The target is an addiction module toxin of the HicA family from Bacillota, or possibly one domain of it.

Target sequence: MASWKDFRKFLLNDGWIFVRHGSRDDIYEKELPNGEILRTRVSKSSGEIGKGLFSQILKKDLGGITKEEFNKTLKKKKK

The binder is an antibody Fv, starting from: VH: EVQLLESGGGLVQPGGSLRLSCAASGFTFDLYLMNWVRQAPGKGLEWVSSIIVINGITYYADSVKGRFTISRDNSKNTLYLQMNSLRAEDTAVYYCAGYDLLNLIYVWGQGTTVTVSS VL: DIQMTQSPSSLSASVGDRVTITCRSSQRIFESLNWYQQKPGKAPKLLIFVASNLESGVPSRFRGSGSETDFTLTISGLQPEDSATYYCQQAYRNLWTFGGGTKVEIK

Predicted starting complex, target first:
């Protein structure tokens, strides 16, 4: 499915900013036009994101985007 | 292998200008948080400036703000530091360093020396 | 901005000793702290990233610990090649800050 590396690529393509290291993750933020700050964490491990966890990430961290929107952004050429 | 190579250092008078370059090889440059770090003779490491290469957002140390400009040319995989209004205290070895946000590795160049003297 | 207070500024120890270097940040930086070794005329070399993770190829006698504001680099069984200056570096919110450095000398 989606890998943690794919997720990092998505975040960079979607205008998220690396904020800091966590113990097992890197932390990213995105400021929305209304001033709201989205935050997510990306595992430093290799491999695929579990389907249940991926659904939670899309819903809770990425503003409720669909899998199709995630995949479309992941495949974007550089801006 | 990711490699960074700085160039453009030299001797310059106070008030002068220099442009440093950092050529990157072995990676996709635009997925990188890139930095300039300097070290004055006999002193510690001092962060100078950062750029988030993919979106161009820049940061500067207070000591160089308004005088130095970080920039990049992704087509040449090259980071730049334009240094204006140079002062004696800017004398240092300047390192290019970065964090590869995709592959999770830190990389440092070997440094280039800037000497500012009358 | 974030200040990093590193101590001691220098130390002298014998081969085989355990040495400890500390670094304290002026505000919370979570685990976003790296440790570097630097020998004269050379670029800094990463030893520990994210507070406690050993960089590939670095001897296991190096150990990083701590989080939030207080961090420690420990060298267990000091070797002659460990003579160098050591720096901590915070990587919080894209504004890197280095500690003042610790020069380690072998007696």
């Amino acid at each position: 499915m989606a890998s943690w590396k794919d997720f990092r690529k998505f975040l960079l393509n979607d205008g998220w900013i690396f904020v800091r290291h966590g113990s097992r993750d890197d932390i990213y933020e995105k400021e929305l036009p209304n001033g709201e700050i989205l935050r997510t964490r990306v595992s430093k491990s290799s491999g695929e994101i579990g389907k249940g966890l991926f659904s939670q990430i899309l819903k809770k961290d990425l503003g409720g985007i669909t899998k199709e929107e995630f995949n479309k952004t992941l495949k974007k050429k550089k801006k | 292998e990711v490699q960074l190579l700085e160039s453009g250092g030299g001797l310059v008078q106070p008030g002068g200008s220099l442009r440093l370059s950092c050529a990157a090889s072995g990676f996709t440059f635009d997925l990188y948080l890139m930095n300039w770090v300097r070290q004055a003779p006999g002193k510690g490491l001092e962060w100078v400036s950062s750029i988030i290469v993919i979106n161009g957002i820049t940061y500067y140390a207070d000591s160089v703000k308004g005088r130095f400009t970080i920039s990049r040319d992704n087509s040449k995989n090259t980071l730049y530091l334009q240094m204006n209004s140079l002062r004696a205290e800017d004398t240092a070895v300047y390192y290019c360093a970065g964090y590869d946000l995709l592959n999770l590795i830190y990389v440092w160049g070997q440094g280039t020396t800037v000497t500012v003297s009358s | 901005d974030i200040q990093m207070t590193q101590s001691p500024s220098s130390l002298s120890a014998s081969v085989g000793d355990r040495v400890t270097i500390t670094c304290r940040s002026s505000q919370r930086i979570f685990e976003s702290l790296n440790w570097y070794q630097q020998k004269p005329g050379k670029a800094p070399k990463l030893l520990i990233f994210v507070a406690s993770n050993l960089e590939s190829g670095v001897p296991s006698r190096f150990r990083g610990s701590g989080s939030e504001t207080d961090f420690t680099l420990t060298i267990s069984g000091l070797q002659p090649e460990d003579s160098a200056t050591y720096y901590c570096q915070q990587a919080y919110r894209n504004l890197w800050t280095f500690g003042g450095g610790t020069k380690v000398e072998i007696k």

The site spans a helical face (Lys5, Arg8, Lys9, Leu12, Asn13), strands (including Ile17 to His21, Asp26 and Glu29) and nearby loops. Target residues carry no prefix, while H: and L: mark the binder's heavy and light chains, each numbered sequentially. Every structure and binding outcome here comes from computation, not measurement.

## Mutant 1

When L:p.Asn94Asp is applied, contact with the target is predicted to weaken. In CDR-L3, L:Asn94 hydrogen-bonds to the Phe18 backbone, whereas aspartate holds no lasting contact. A negative charge may suit this spot poorly.

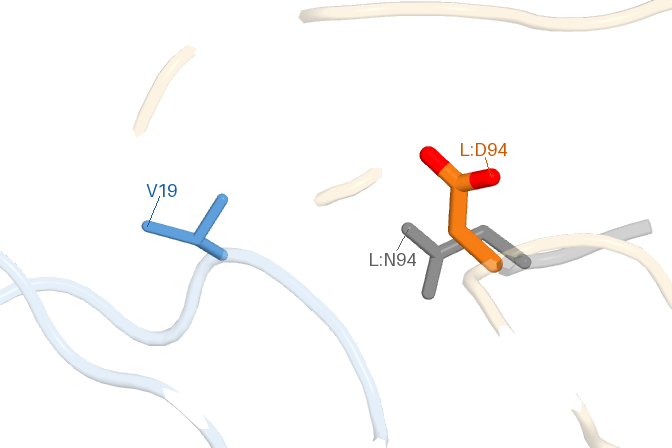
L:p.Asn94Asp near Val19, with the old binder overlaid on the new pose (old side chain gray, new orange, target blue). Here and below, any dashes link polar atoms that lie close in one sampled model; a bond that most other predictions lack is treated as absent in the text.

## Mutant 2

The binder is altered by H:p.Leu31Tyr, and its predicted grip tightens greatly. The CDR-H1 leucine only grazes Leu12. Tyrosine packs against Lys9, Leu12 and Asn13 and hydrogen-bonds to Asn13, although H:Ile54 leaves Leu12. A broad ring with a polar tip seems to suit this partly greasy helix. The mutation is carried forward.

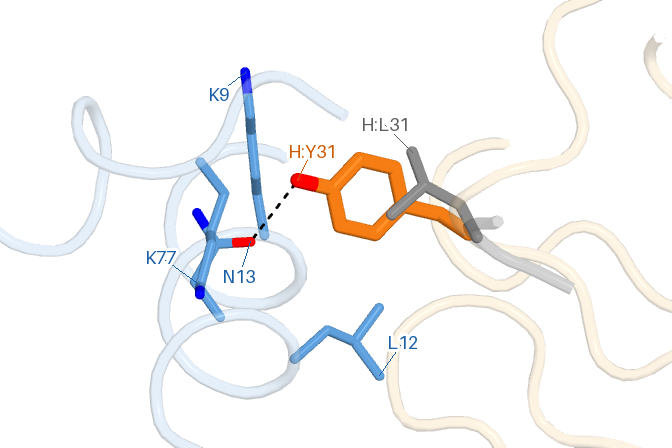
H:p.Leu31Tyr with Lys9, Leu12, Asn13 and Lys77.

## Mutant 3

Between the best design so far and the L:p.Arg93Asn/p.Asn94Tyr mutant, the better predicted binder is the former. L:Arg93 packs on Val19, bonds to it backbone to backbone and forms a salt bridge with Glu29; asparagine merely brushes the strand. L:Tyr94 keeps the Phe18 bond and adds packing. The lost arginine contacts may outweigh that gain, but the mutations are not separated.

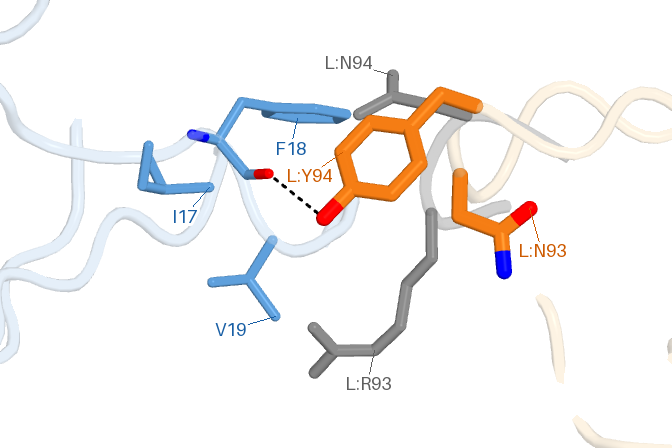
L:p.Arg93Asn/p.Asn94Tyr with Ile17, Phe18 and Val19, the old binder overlaid on the new pose.

## Mutant 4

Introduced into this binder, H:p.Tyr31Thr/L:p.Phe30Val is a large setback for predicted binding. Threonine retains only Leu12 of the tyrosine's partners, and valine in CDR-L1 gives up the phenylalanine's packing on Arg20. L:Arg93 also loses Val19 and Glu29. Both replacements are probably too short, though their shares of the loss are unknown.

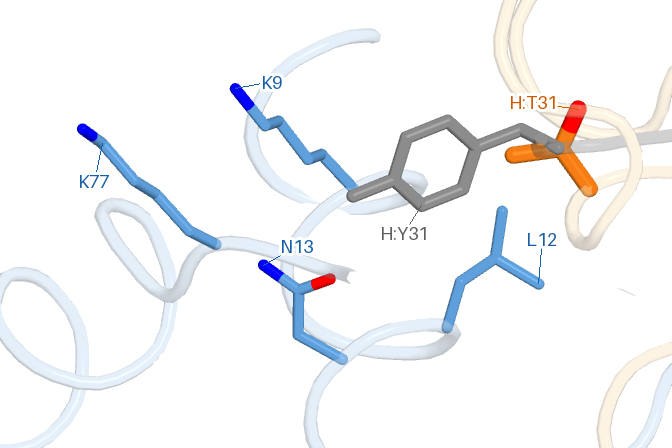
H:p.Tyr31Thr with Lys9, Leu12, Asn13 and Lys77.

## Mutant 5

With H:p.Tyr99Asn/p.Tyr106Ser applied, binding should weaken sharply. In CDR-H3, H:Tyr99 packs on Phe18 and His21 and hydrogen-bonds to Asp26, while H:Tyr106 hydrogen-bonds to His21. Neither small polar replacement keeps a stable contact, and other residues of the loop lose contacts with Phe18 and Arg8. The rings may both reach the target and brace the loop.

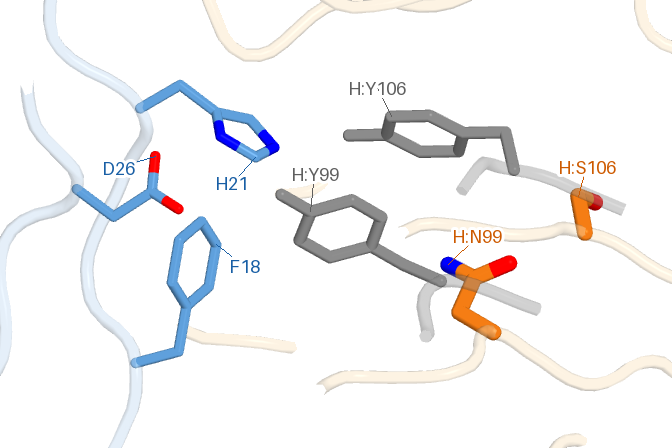
H:p.Tyr99Asn/p.Tyr106Ser with Phe18, His21 and Asp26.

## Mutant 6

The mutation H:p.Tyr106Asp greatly loosens the modelled grip. The hydrogen bond to His21 disappears, as does the backbone bond from H:Leu102 to Arg8. Aspartate, like serine, appears too short to stand in for tyrosine, and here one replacement is enough for a large loss.

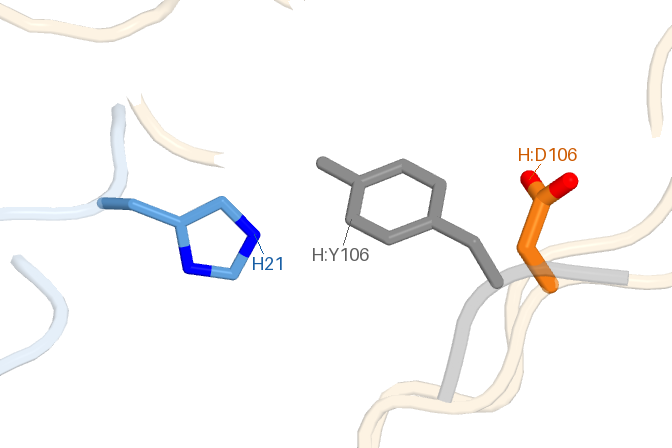
H:p.Tyr106Asp with His21.

## Mutant 7

Of the L:p.Ser32Arg mutant and the best design so far, the latter is predicted to bind far better. The CDR-L1 serine hydrogen-bonds to the His21 backbone. Arginine instead packs on Phe18 and Arg20 and bonds to the Val19 backbone, while heavy-chain contacts with Ile17, Phe18 and His21 vanish. Its bulk probably crowds the interface, so new contacts need not mean improvement.

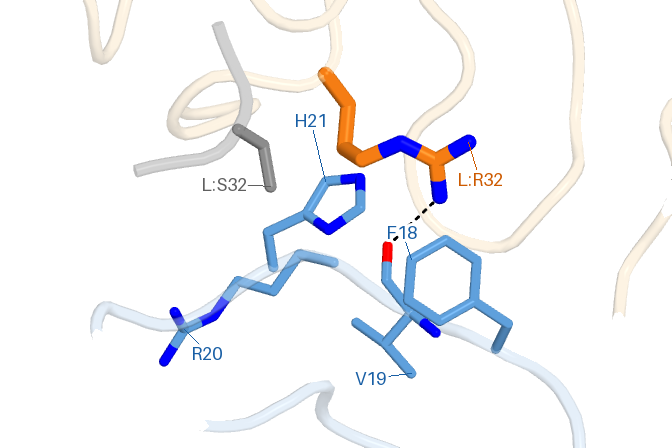
L:p.Ser32Arg with Phe18, Val19, Arg20 and His21.

## Mutant 8

In this binder, L:p.Phe30Tyr is about neutral for predicted binding. Either ring packs on Arg20, and the added hydroxyl finds no bonding partner on the target. Phenylalanine stays.

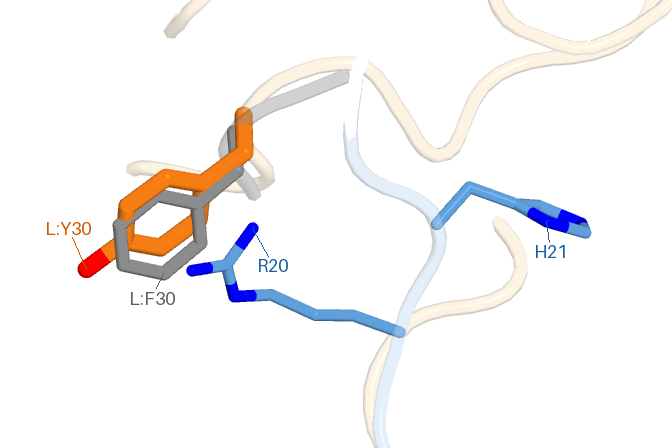
L:p.Phe30Tyr with Arg20 and His21.

## Mutant 9

When H:p.Tyr99Lys is applied, contact with the target should weaken greatly. Lysine hydrogen-bonds to His21 but forfeits the tyrosine's packing on Phe18 and His21 and its bond to Asp26. Like asparagine, it lacks the flat ring this spot seems to favor.

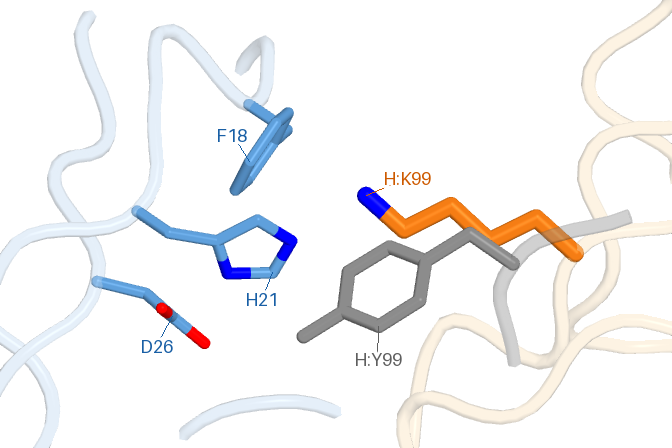
H:p.Tyr99Lys with Phe18, His21 and Asp26.

## Mutant 10

The binder is altered by H:p.Leu102Arg/L:p.Tyr92Ile, and its predicted grip loosens. The CDR-H3 leucine lies against Lys5, Arg8 and Lys9. Arginine loses the Arg8 contacts and brings positive charge close to both lysines. Since L:Ile92 still packs on Arg20 as tyrosine does, repulsion is the likelier cause, though it is not isolated.

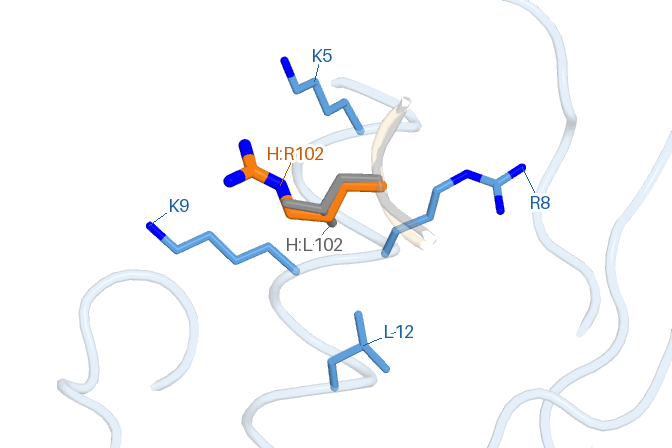
H:p.Leu102Arg with Lys5, Arg8, Lys9 and Leu12.

## Mutant 11

Between the best design so far and H:p.Leu104Ala/L:p.Ser32Arg, predictions strongly prefer the former. Beforehand, H:Leu104 packs on Arg8 and Lys44, and L:Ser32 bonds to His21. The mutant yields no reliable pose, so its contacts cannot be read. L:Arg32 fares badly even alone, leaving the alanine's effect unknown.

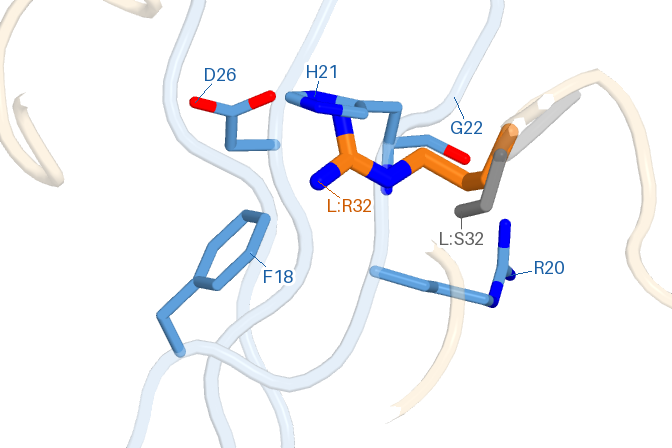
L:p.Ser32Arg with Phe18, Arg20, His21, Gly22 and Asp26, the mutant overlaid on the earlier design's pose.

## Mutant 12

Introduced together, L:p.Ala91Asp/p.Tyr92Val are an improvement for predicted binding. In CDR-L3, alanine scarcely reaches Val19, whereas aspartate packs on Phe18 and hydrogen-bonds to His21. Valine gives up most of the tyrosine's contact with Arg20. L:Glu31 gains a backbone bond with His21, while H:Tyr99 loses its packing on Phe18 and His21. The new bonds plausibly drive the gain, but neither mutation is tested alone. Both are carried forward.

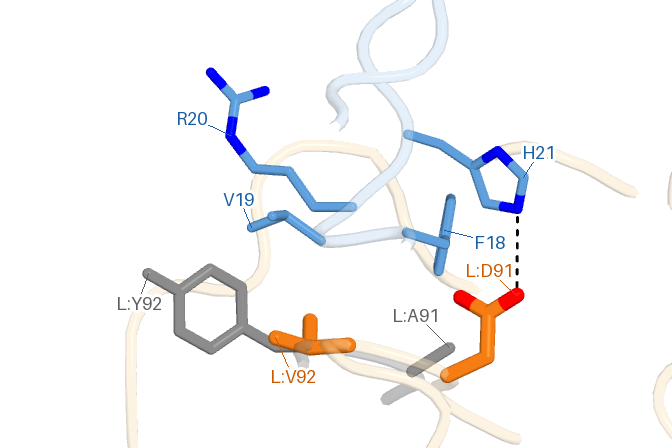
L:p.Ala91Asp/p.Tyr92Val with Phe18, Val19, Arg20 and His21.

## Mutant 13

With L:p.Glu31Asp/p.Asp91Glu applied, binding should persist about unchanged. L:Asp31 still packs on Gly22 and Ser23, trading the bond with His21 for one to the Ser23 backbone. L:Glu91 keeps the hydrogen bond to His21 and packs there instead of on Phe18. These conservative swaps seem to balance out and are not kept.

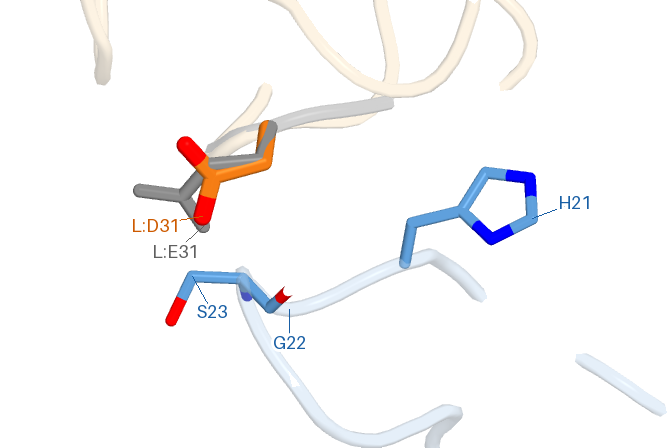
L:p.Glu31Asp with His21, Gly22 and Ser23.

## Mutant 14

The binder is altered by H:p.Tyr31Gln/p.Leu102Thr, and its expected grip loosens greatly. Glutamine only skims Lys9 and Leu12 and loses the tyrosine's bond to Asn13. Threonine keeps Arg8 and Lys9 but drops Lys5. Both reduce coverage of the helix, which probably explains their joint cost.

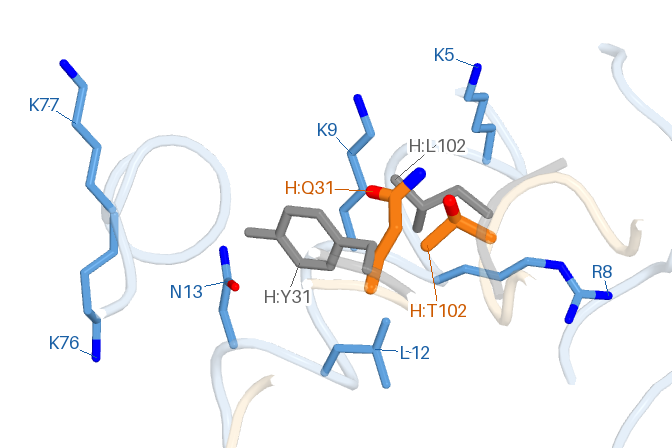
H:p.Tyr31Gln/p.Leu102Thr with Lys5, Arg8, Lys9, Leu12, Asn13, Lys76 and Lys77.

## Mutant 15

Of the best design so far and the L:p.Asn94Glu mutant, the former is the better predicted binder. Glutamate keeps the asparagine's packing on Phe18 and adds a bond to its backbone, so local contacts do not explain the loss. However, L:Glu31 loses its contacts with His21 and Gly22. As with aspartate, negative charge here may be unfavorable.

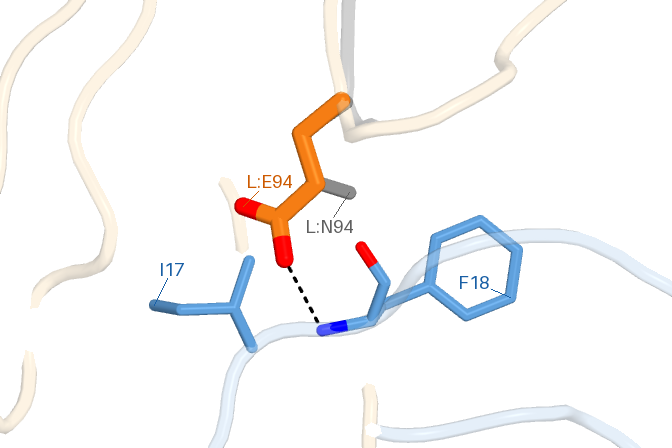
L:p.Asn94Glu with Ile17 and Phe18.

## Mutant 16

Introduced into this binder, H:p.Leu101Phe is an improvement for predicted binding. At this stage the CDR-H3 leucine packs only on Leu12, whereas phenylalanine reaches both Leu12 and Phe18. The larger ring probably fills the hydrophobic patch between helix and strand more fully. It is kept.

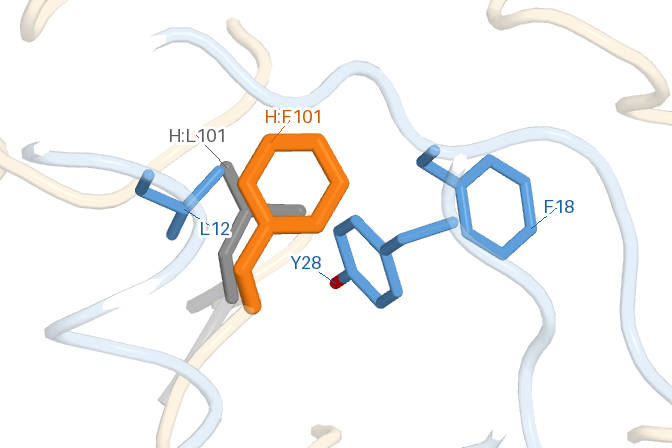
H:p.Leu101Phe with Leu12, Phe18 and Tyr28.

## What the target wants

The best design overall carries H:p.Leu31Tyr/p.Leu101Phe and L:p.Ala91Asp/p.Tyr92Val. Its interface is modelled with confidence, and it is predicted to bind far better than the start.

Final sequence: VH: EVQLLESGGGLVQPGGSLRLSCAASGFTFDYYLMNWVRQAPGKGLEWVSSIIVINGITYYADSVKGRFTISRDNSKNTLYLQMNSLRAEDTAVYYCAGYDFLNLIYVWGQGTTVTVSS VL: DIQMTQSPSSLSASVGDRVTITCRSSQRIFESLNWYQQKPGKAPKLLIFVASNLESGVPSRFRGSGSETDFTLTISGLQPEDSATYYCQQDVRNLWTFGGGTKVEIK

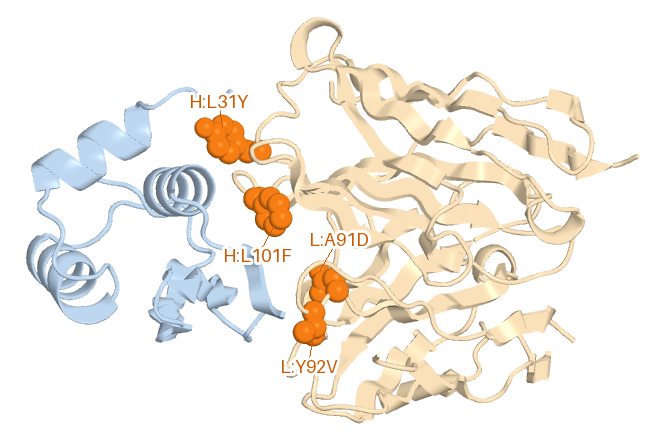
The whole final complex, with the target pale blue, the binder pale orange and side chains that differ from the start as orange spheres.

Along the helix, predictions favor aromatic rings: H:Tyr31 against Lys9, Leu12 and Asn13, and H:Phe101 bridging Leu12 and Phe18. Leucines at H:102 and H:104 lie against basic side chains, probably using their nonpolar stems.

Along the strands, they favor a small polar L:Ser32 and an acid at L:91 bonding to His21, an aromatic at L:30 against Arg20, L:Arg93 paired with Glu29, and neutral L:Asn94 beside Phe18. Tyrosines at H:99 and H:106 are worth keeping, since replacing them carries large predicted costs in an earlier design, although neither is a steady contact in the final model.

The predictions disfavor bulk at L:32, acids at L:94 and, less certainly because the mutations come in pairs, positive charge at H:102 and smaller side chains on the helical face.